Redesigning a nanobody interface against a Bacteroidaceae carboxypeptidase-like regulatory domain-containing protein

The target, possibly a single domain of this protein: MVVAANESSSPHADAIESILQQKTINGKVLDATGEPIIGANVLVKGTTNGTITDIDGKFTLNVPTECVLQISYIGFNTQEIKVTS

The starting nanobody (VHH): QVQLVESGGGLVQTGGSLRLSCAASGRTFSINSMGWFRQAPGKEREFVSSIILSGGNAFYANSVKGRFTISRDNAKNTVYLQMNSLKAEDTAVYYCAASELIFFQRPSPDDFDYWGQGTQVTVSS

A model of the two together, with the target as the first chain:
């Protein structure tokens, strides 16, 4: 039998929050001529989870294994990309 | 490491059709996009088509829109390029390429990390 020293928590310590199933998406946003689009918004549709593209047009975002990404930028039609596992 | 093997090239007359295949092997779980480039004699390698493997979103060079269709079979780790209404200017070596990135619109050859050996497509009149 092992007792935790000096901590006020019980042996039933608060449940560790479940890790949501997610994956990391790396991508690059380009215009029709192949030039990177800087500052494009990449958003998981229906959520606040998003990022913006960097100076190379690249982004990294942790997303659910099943979702839709919305890619938008002023002056361009919004694009939707389905992500599946 | 990922290896790509193209097949389906050959000689075809103007107006004809060919279907190219590209089978991926190795660490294929890390690949998120694949595509086709082509290189005619004396010209630089040019973008033809690409596909995002997870969602099937496809992009095409203007010169092939309406004539070529890219598709995928993720169970076989294979992408296809259906080439219809072929023209003499479609004559080239066609290369399959793969990347861990996803791309929106027309990527350049420098954006791809893995390449096949190429397959010759010759369109004669």
């Amino acid at each position: 039998m092992v007792v935790a020293a000096n901590e006020s928590s019980s042996p039933h310590a608060d449940a560790i929050e479940s890790i949501l199933q997610q994956k990391t998406i790396n991508g690059k946003v380009l215009d029709a001529t192949g030039e990177p689009i800087i500052g494009a918004n990449v958003l998981v549709k229906g959520t606040t989870n998003g990022t913006i593209t960097d100076i190379d047009g690249k982004f990294t975002l942790n997303v659910p294994t099943e979702c839709v990404l919305q890619i938008s930028y002023i002056g361009f039609n919004t694009q939707e990309i389905k992500v599946t596992s | 490491q990922v290896q790509l093997v193209e097949s389906g090239g050959g000689l075809v007359q103007t107006g004809g059709s060919l279907r190219l295949s590209c089978a991926a092997s190795g660490r294929t779980f890390s690949i998120n996009s694949m595509g086709w480039f082509r290189q005619a004699p004396g010209k630089e390698r040019e973008f033809v088509s690409s596909i995002i493997l997870s969602g099937g979103n496809a992009f095409y060079a203007n010169s092939v829109k309406g004539r070529f269709t890219i598709s995928r079979d993720n169970a076989k780790n294979t992408v296809y390029l259906q080439m219809n209404s072929l023209k003499a200017e479609d004559t080239a070596v066609y290369y399959c390429a793969a990347s861990e990135l996803i791309f929106f619109q027309r990527p350049s050859p420098d954006d791809f990390d893995y390449w096949g050996q190429g397959t010759q497509v010759t369109v004669s009149s």

The site comprised target strand residues Ile25 to Leu30, Ile71 and Gln79 to Val83, plus loop residues Asp31 to Gly34 and Thr84. The nanobody's CDR3 paired backbone to backbone with target Asn26, Lys28 and Leu30, while CDR2 lay near target Ile81. Numbering is sequential along each chain and follows no antibody scheme. All structures and outcomes here are computed predictions, and real binding may differ. Each trial modified the reference, meaning the best design so far.

Trial 1 combined I52F and G55Y in CDR2 with F103I in CDR3. Binder Ile52 had rested on target Ile81, Gly55 had grazed target Lys82, and Phe103 had leaned on target Lys28. The variant ranked worse than the starting design. It could not be placed reliably on the target, so its contacts offered no explanation.

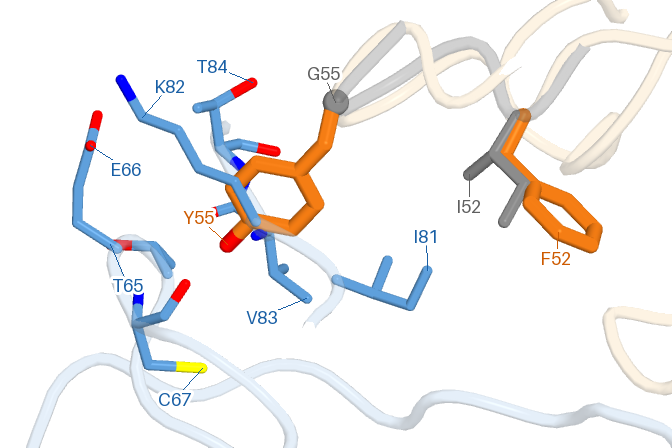
G55Y and I52F overlaid on the reference pose near target Ile81 to Thr84, with old side chains gray, new ones orange and target residues blue. Here and below, any dashes link polar atoms that lie close in one sampled model; the description keeps to bonds found in a majority of the models.

Trial 2 made CDR2 more hydrophobic with I52M, S54F and N57F. Binder Ile52 and Asn57 had touched target Ile81, and Ser54 had hydrogen-bonded to target Lys82 and Thr84. Predicted affinity was about the same, and the starting design remained the reference. The pose was too uncertain to show what the new rings touched.

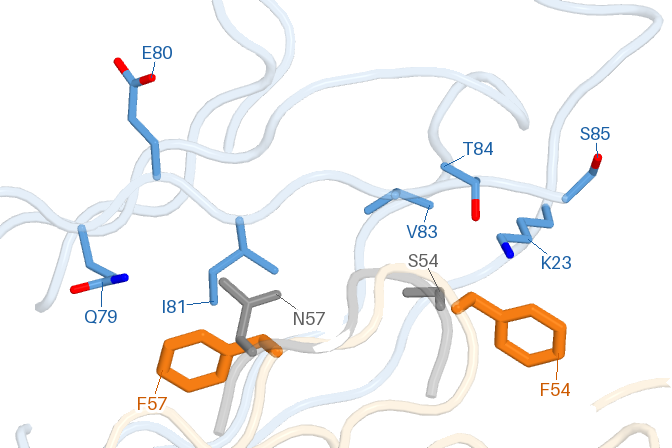
S54F and N57F with target Gln79, Glu80, Ile81 and Thr84.

Trial 3 paired I52L and G55A, beside target Ile81 and Lys82, with R106K in CDR3, where the arginine had hydrogen-bonded to the backbone of target Thr33. These conservative substitutions left the ranking essentially unchanged and were not kept. No dependable pose emerged.

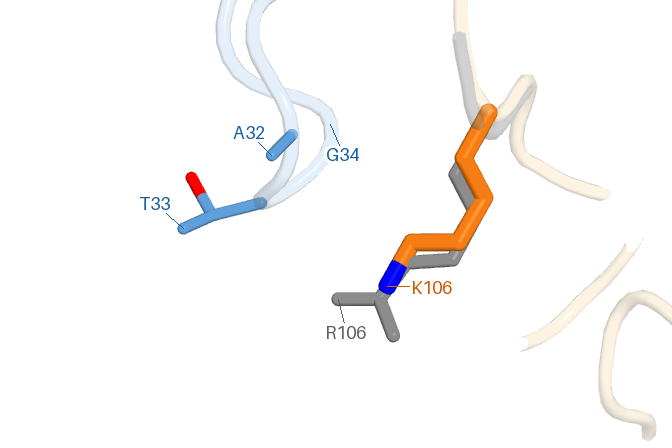
R106K beside target Ala32, Thr33 and Gly34.

Trial 4, F103Y, added a hydroxyl to the binder ring that lay against target Lys28. The variant was predicted to bind more weakly. A polar tip may be unwelcome there, but without a trustworthy pose that remained a guess.

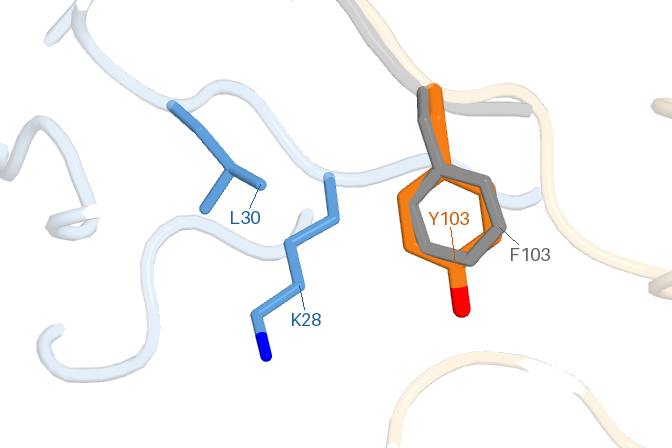
F103Y with target Lys28 and Leu30.

Trial 5 was F104V in CDR3. Binder Phe104 had formed backbone hydrogen bonds with target Lys28 and Leu30 while contacting target Val29, Phe59, Ile71 and Ile81. Predicted affinity rose sharply, and this became the reference. Valine kept the backbone bonds and sat against target Val29, Gln79 and Ile81. Binder Asn57 also gained a hydrogen bond to the backbone of target Lys82, and Arg106 reached target Gly34. Valine is compact and beta-branched, which suits an extended strand, so it probably let both loops settle against the target better than the bulky ring had.

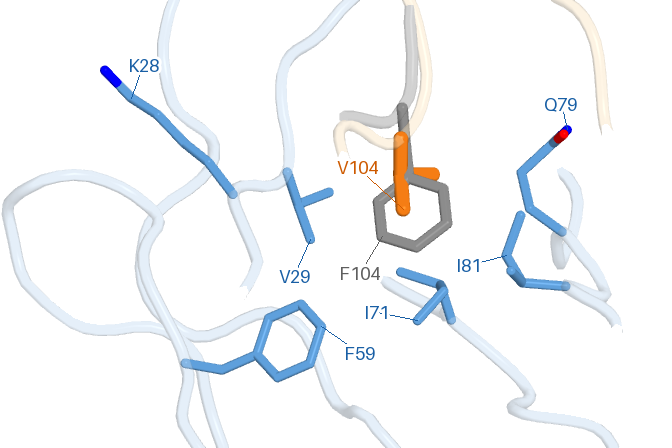
F104V among target Val29, Phe59, Ile71, Gln79 and Ile81.

Trial 6 introduced V104F, Q105G and D111Y, all in CDR3. Binder Val104 had occupied the hydrophobic patch just described, Gln105 had touched target Leu30, and Asp111 had formed a salt bridge with target Lys28. The variant underperformed badly in silico and had no reliable pose. Restoring the ring and removing the negative charge were both plausible causes, which this trial could not separate.

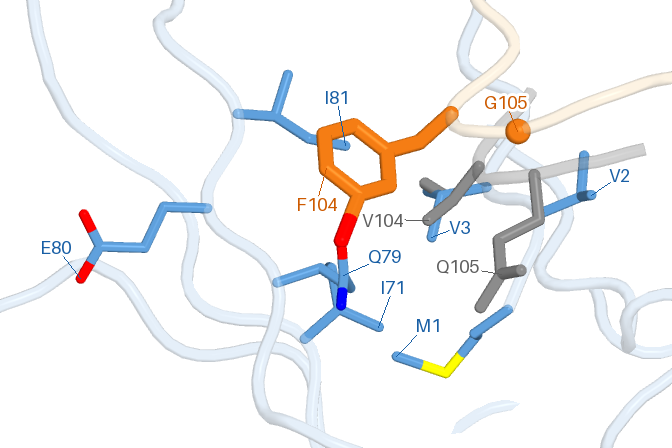
V104F and Q105G with target Met1 to Val3, Ile71 and Gln79 to Ile81.

Trial 7 tried I52Y, N57Y and R106L. Binder Ile52 and Asn57 had rested on target Ile81, with Asn57 also bonding to the backbone of target Glu80 and Lys82, while Arg106 had lain against target Thr33 and Gly34. Together the substitutions were predicted to diminish binding greatly. The new contacts were uncertain, though two tyrosines may have crowded CDR2.

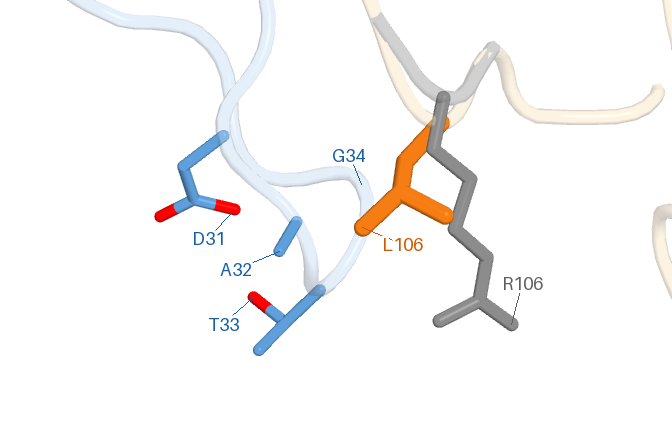
R106L superimposed on the reference pose beside target Asp31 to Gly34.

Trial 8 brought in S54T, N57H and D111E. The backbone of binder Ser54 had bonded to target Thr84, Asn57 had held the target backbone at Glu80 and Lys82, and Asp111 had paired with target Lys28. Predicted affinity fell steeply, and the binder could not be positioned with confidence. Hydrogen bonds and salt bridges depend on reach and angle, so preserving polarity and charge may not have been enough.

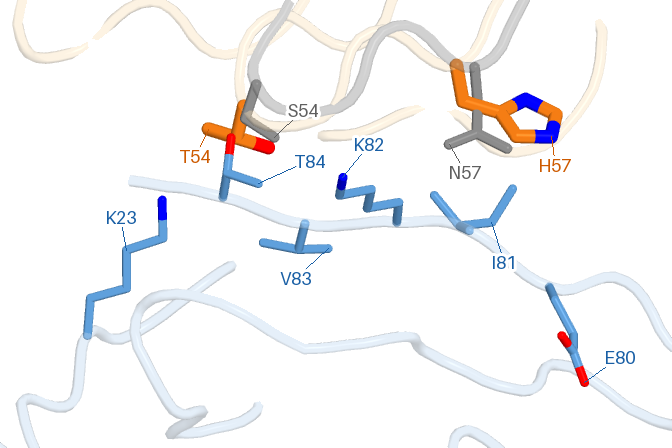
S54T and N57H near target Glu80 to Thr84.

Trial 9 changed the same binder positions, with the same original partners, through S54R, N57S and D111L. This variant ranked far worse. Its pose was unresolved, but leucine cannot form a salt bridge with target Lys28, which may have contributed.

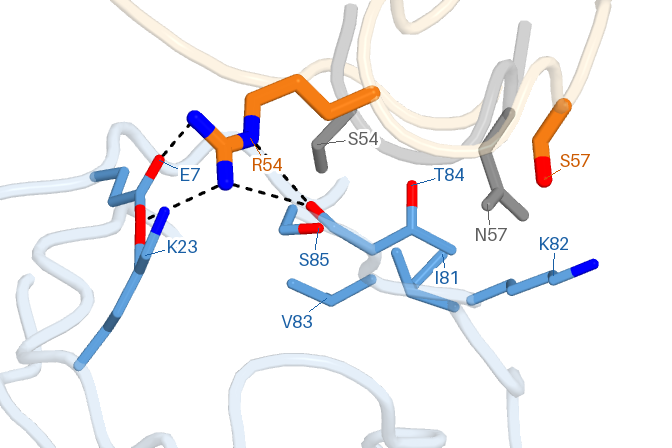
S54R and N57S with target Lys23 and Ile81 to Ser85.

Trial 10 combined S54T, P107L and D111E. Binder Ser54 and Asp111 had engaged target Thr84 and Lys28, while Pro107 in CDR3 had only brushed target Leu30. Much weaker binding was predicted, with no credible pose. Losing proline may have loosened the loop, although S54T and D111E were also suspects because trial 8 shared them.

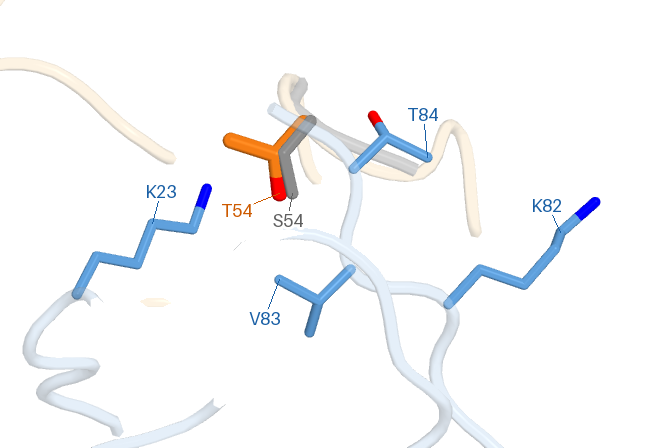
S54T placed on the reference pose near target Lys82, Val83 and Thr84.

Trial 11 tested R106K alone, where the binder's arginine had lain against target Thr33 and Gly34. It underperformed the reference in silico. Lysine made only glancing contact along target Leu30 to Gly34. Since the charge was unchanged, arginine's longer reach and flat guanidinium group probably fitted this loop better.

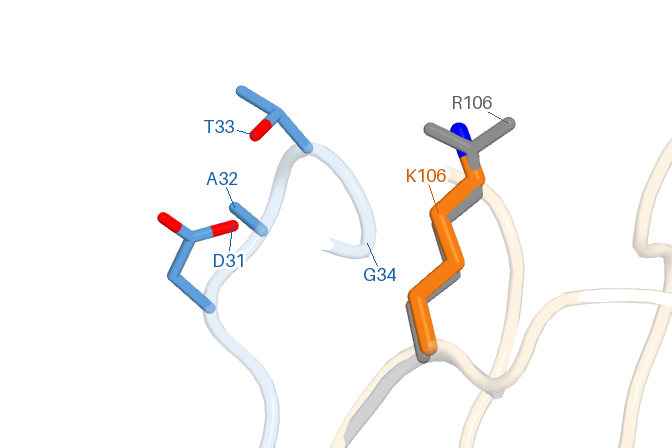
R106K alongside target Asp31 to Gly34.

Trial 12 isolated D111L, replacing the binder's salt-bridge partner for target Lys28. Predicted affinity fell a long way. Leucine still touched the lysine but could not complement its charge. Binder Ile102 also lost contact with target Phe59, as did Arg106 with target Gly34, suggesting that the bridge helped seat the rest of CDR3.

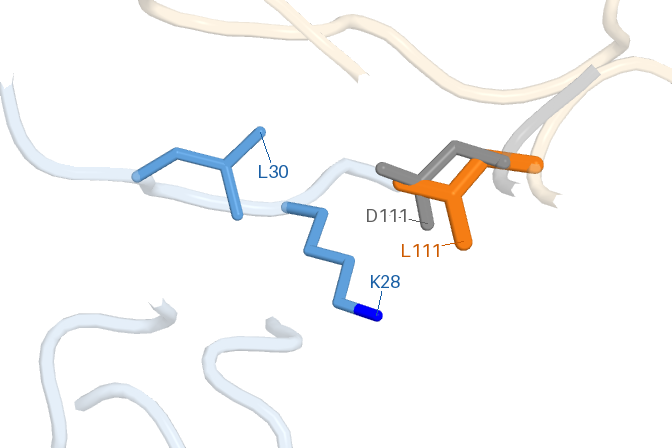
D111L with target Lys28 and Leu30.

Trial 13 was L101Y in CDR3, where the reference's leucine had touched target Asn26. The variant was predicted to bind more tightly and became the reference, carrying F104V with it. Tyrosine covered target Asn26, Gly27 and Lys58, and binder Phe103 gained contact with target Leu30. A broad ring with a polar tip plausibly suited this fairly polar surface.

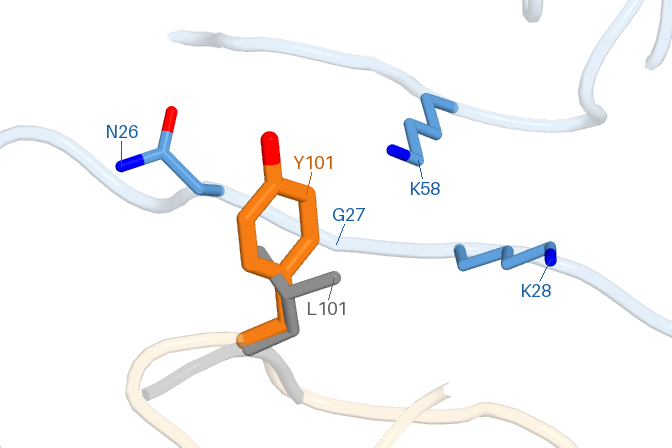
L101Y near target Asn26, Gly27, Lys28 and Lys58.

Trial 14 made V104F on its own. Besides its backbone bonds, binder Val104 had contacted target Val29, Ile71, Gln79 and Ile81. The variant ranked far worse and no longer had a well-defined pose. This mirrored trial 5 and supported the inference that phenylalanine was too bulky here.

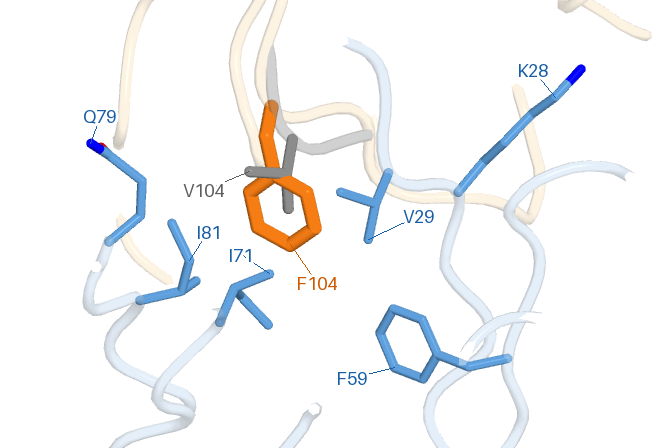
V104F among target Val29, Phe59, Ile71, Gln79 and Ile81.

Trial 15, I52V, trimmed one carbon from the CDR2 residue resting on target Ile81. The substitution was predicted to diminish binding. Valine still reached Ile81, but binder Phe103 lost its contact with target Leu30. The shorter side chain may have packed less snugly and shifted the binder.

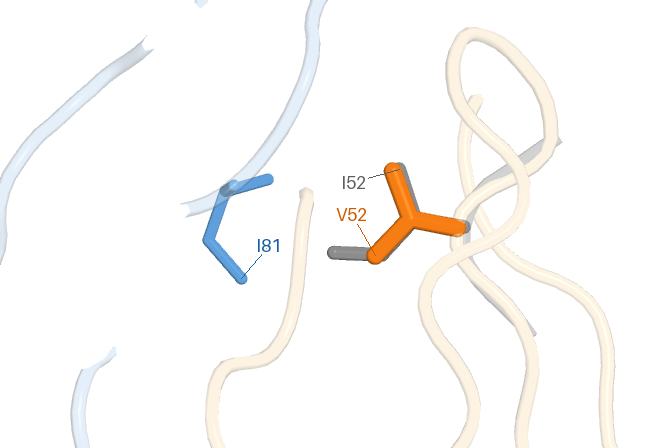
I52V against target Ile81.

Trial 16 altered CDR3 with Y101I, I102L and Q105G. Binder Tyr101 had covered target Asn26, Gly27 and Lys58. Ile102 had touched target Ile25 and Phe59 while pairing with the backbone of Asn26 and Lys28, and Gln105 had contacted target Leu30 and Asp31. The variant outperformed the reference in silico and replaced it.

Binder Ile101 retained target Asn26 and Gly27, Leu102 kept the backbone pairing and target Ile25 but exchanged Phe59 for Ile81, and Gly105 only skimmed target Leu30. In CDR2, Ser54 and Gly55 gained hydrogen bonds to the backbone of target Lys82, while Asn57 lost its own. Binder Ser54 also released target Thr84, and Phe103 left target Leu30. The loops may have found a better joint fit, but no single substitution could be credited.

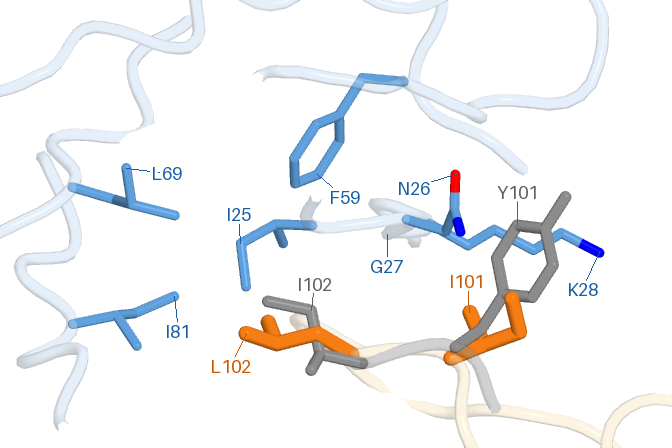
I102L and Y101I with target Ile25 to Lys28, Phe59 and Ile81.

Trial 17, I101K, put a charge where the binder's isoleucine had touched target Asn26 and Gly27. Predicted affinity hardly moved, and the reference stayed. Lysine contacted only Asn26, and its charge was perhaps tolerated because it could face solvent.

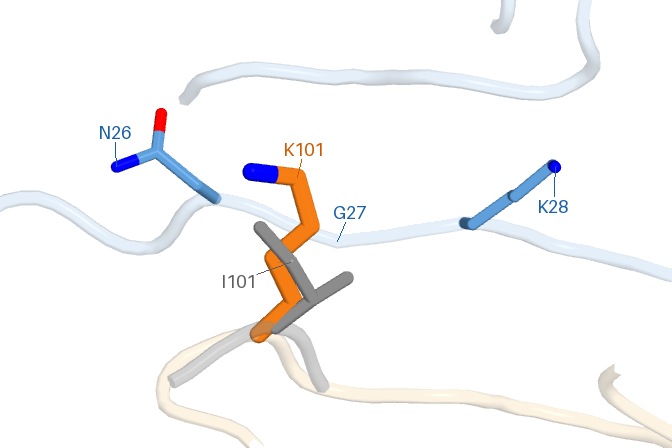
I101K beside target Asn26, Gly27 and Lys28.

The best design came from trial 16 and ranked far better than the start, with a confidently predicted interface. It carried L101I, I102L, F104V and Q105G: QVQLVESGGGLVQTGGSLRLSCAASGRTFSINSMGWFRQAPGKEREFVSSIILSGGNAFYANSVKGRFTISRDNAKNTVYLQMNSLKAEDTAVYYCAASEILFVGRPSPDDFDYWGQGTQVTVSS

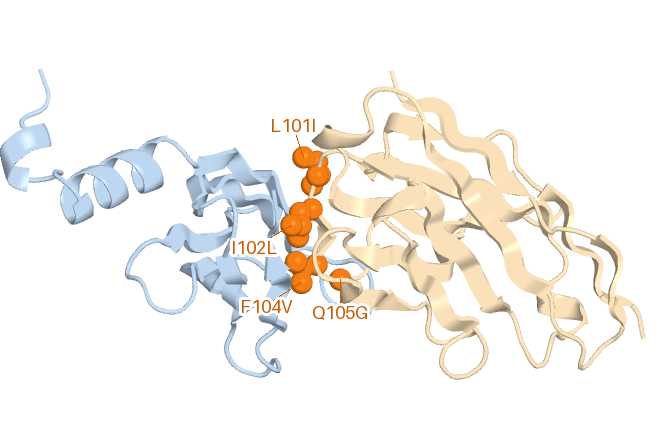
The final complex, with the target pale blue, the binder pale orange and side chains that differ from the start as orange spheres.

Overall, the predictions favored a CDR3 that paired with the target backbone at Asn26, Lys28 and Leu30 through binder positions 102 and 104, with an aliphatic residue at 102 and a compact valine at 104. Around that core they favored Asp111 opposite target Lys28, Phe103 against the same lysine, and Arg106 along the target's Ala32 to Gly34 loop. Position 101 was more permissive: tyrosine ranked above leucine, and lysine roughly matched isoleucine. The best design also did without a side chain at 105.

In CDR2, the predictions favored Ile52 on target Ile81, with small or polar residues at 54, 55 and 57 bonding to the target backbone, although those three were only ever changed in combinations. The clearest things to avoid were phenylalanine at 104 and a hydrophobic replacement for Asp111, followed by tyrosine at 103, lysine at 106 and valine at 52.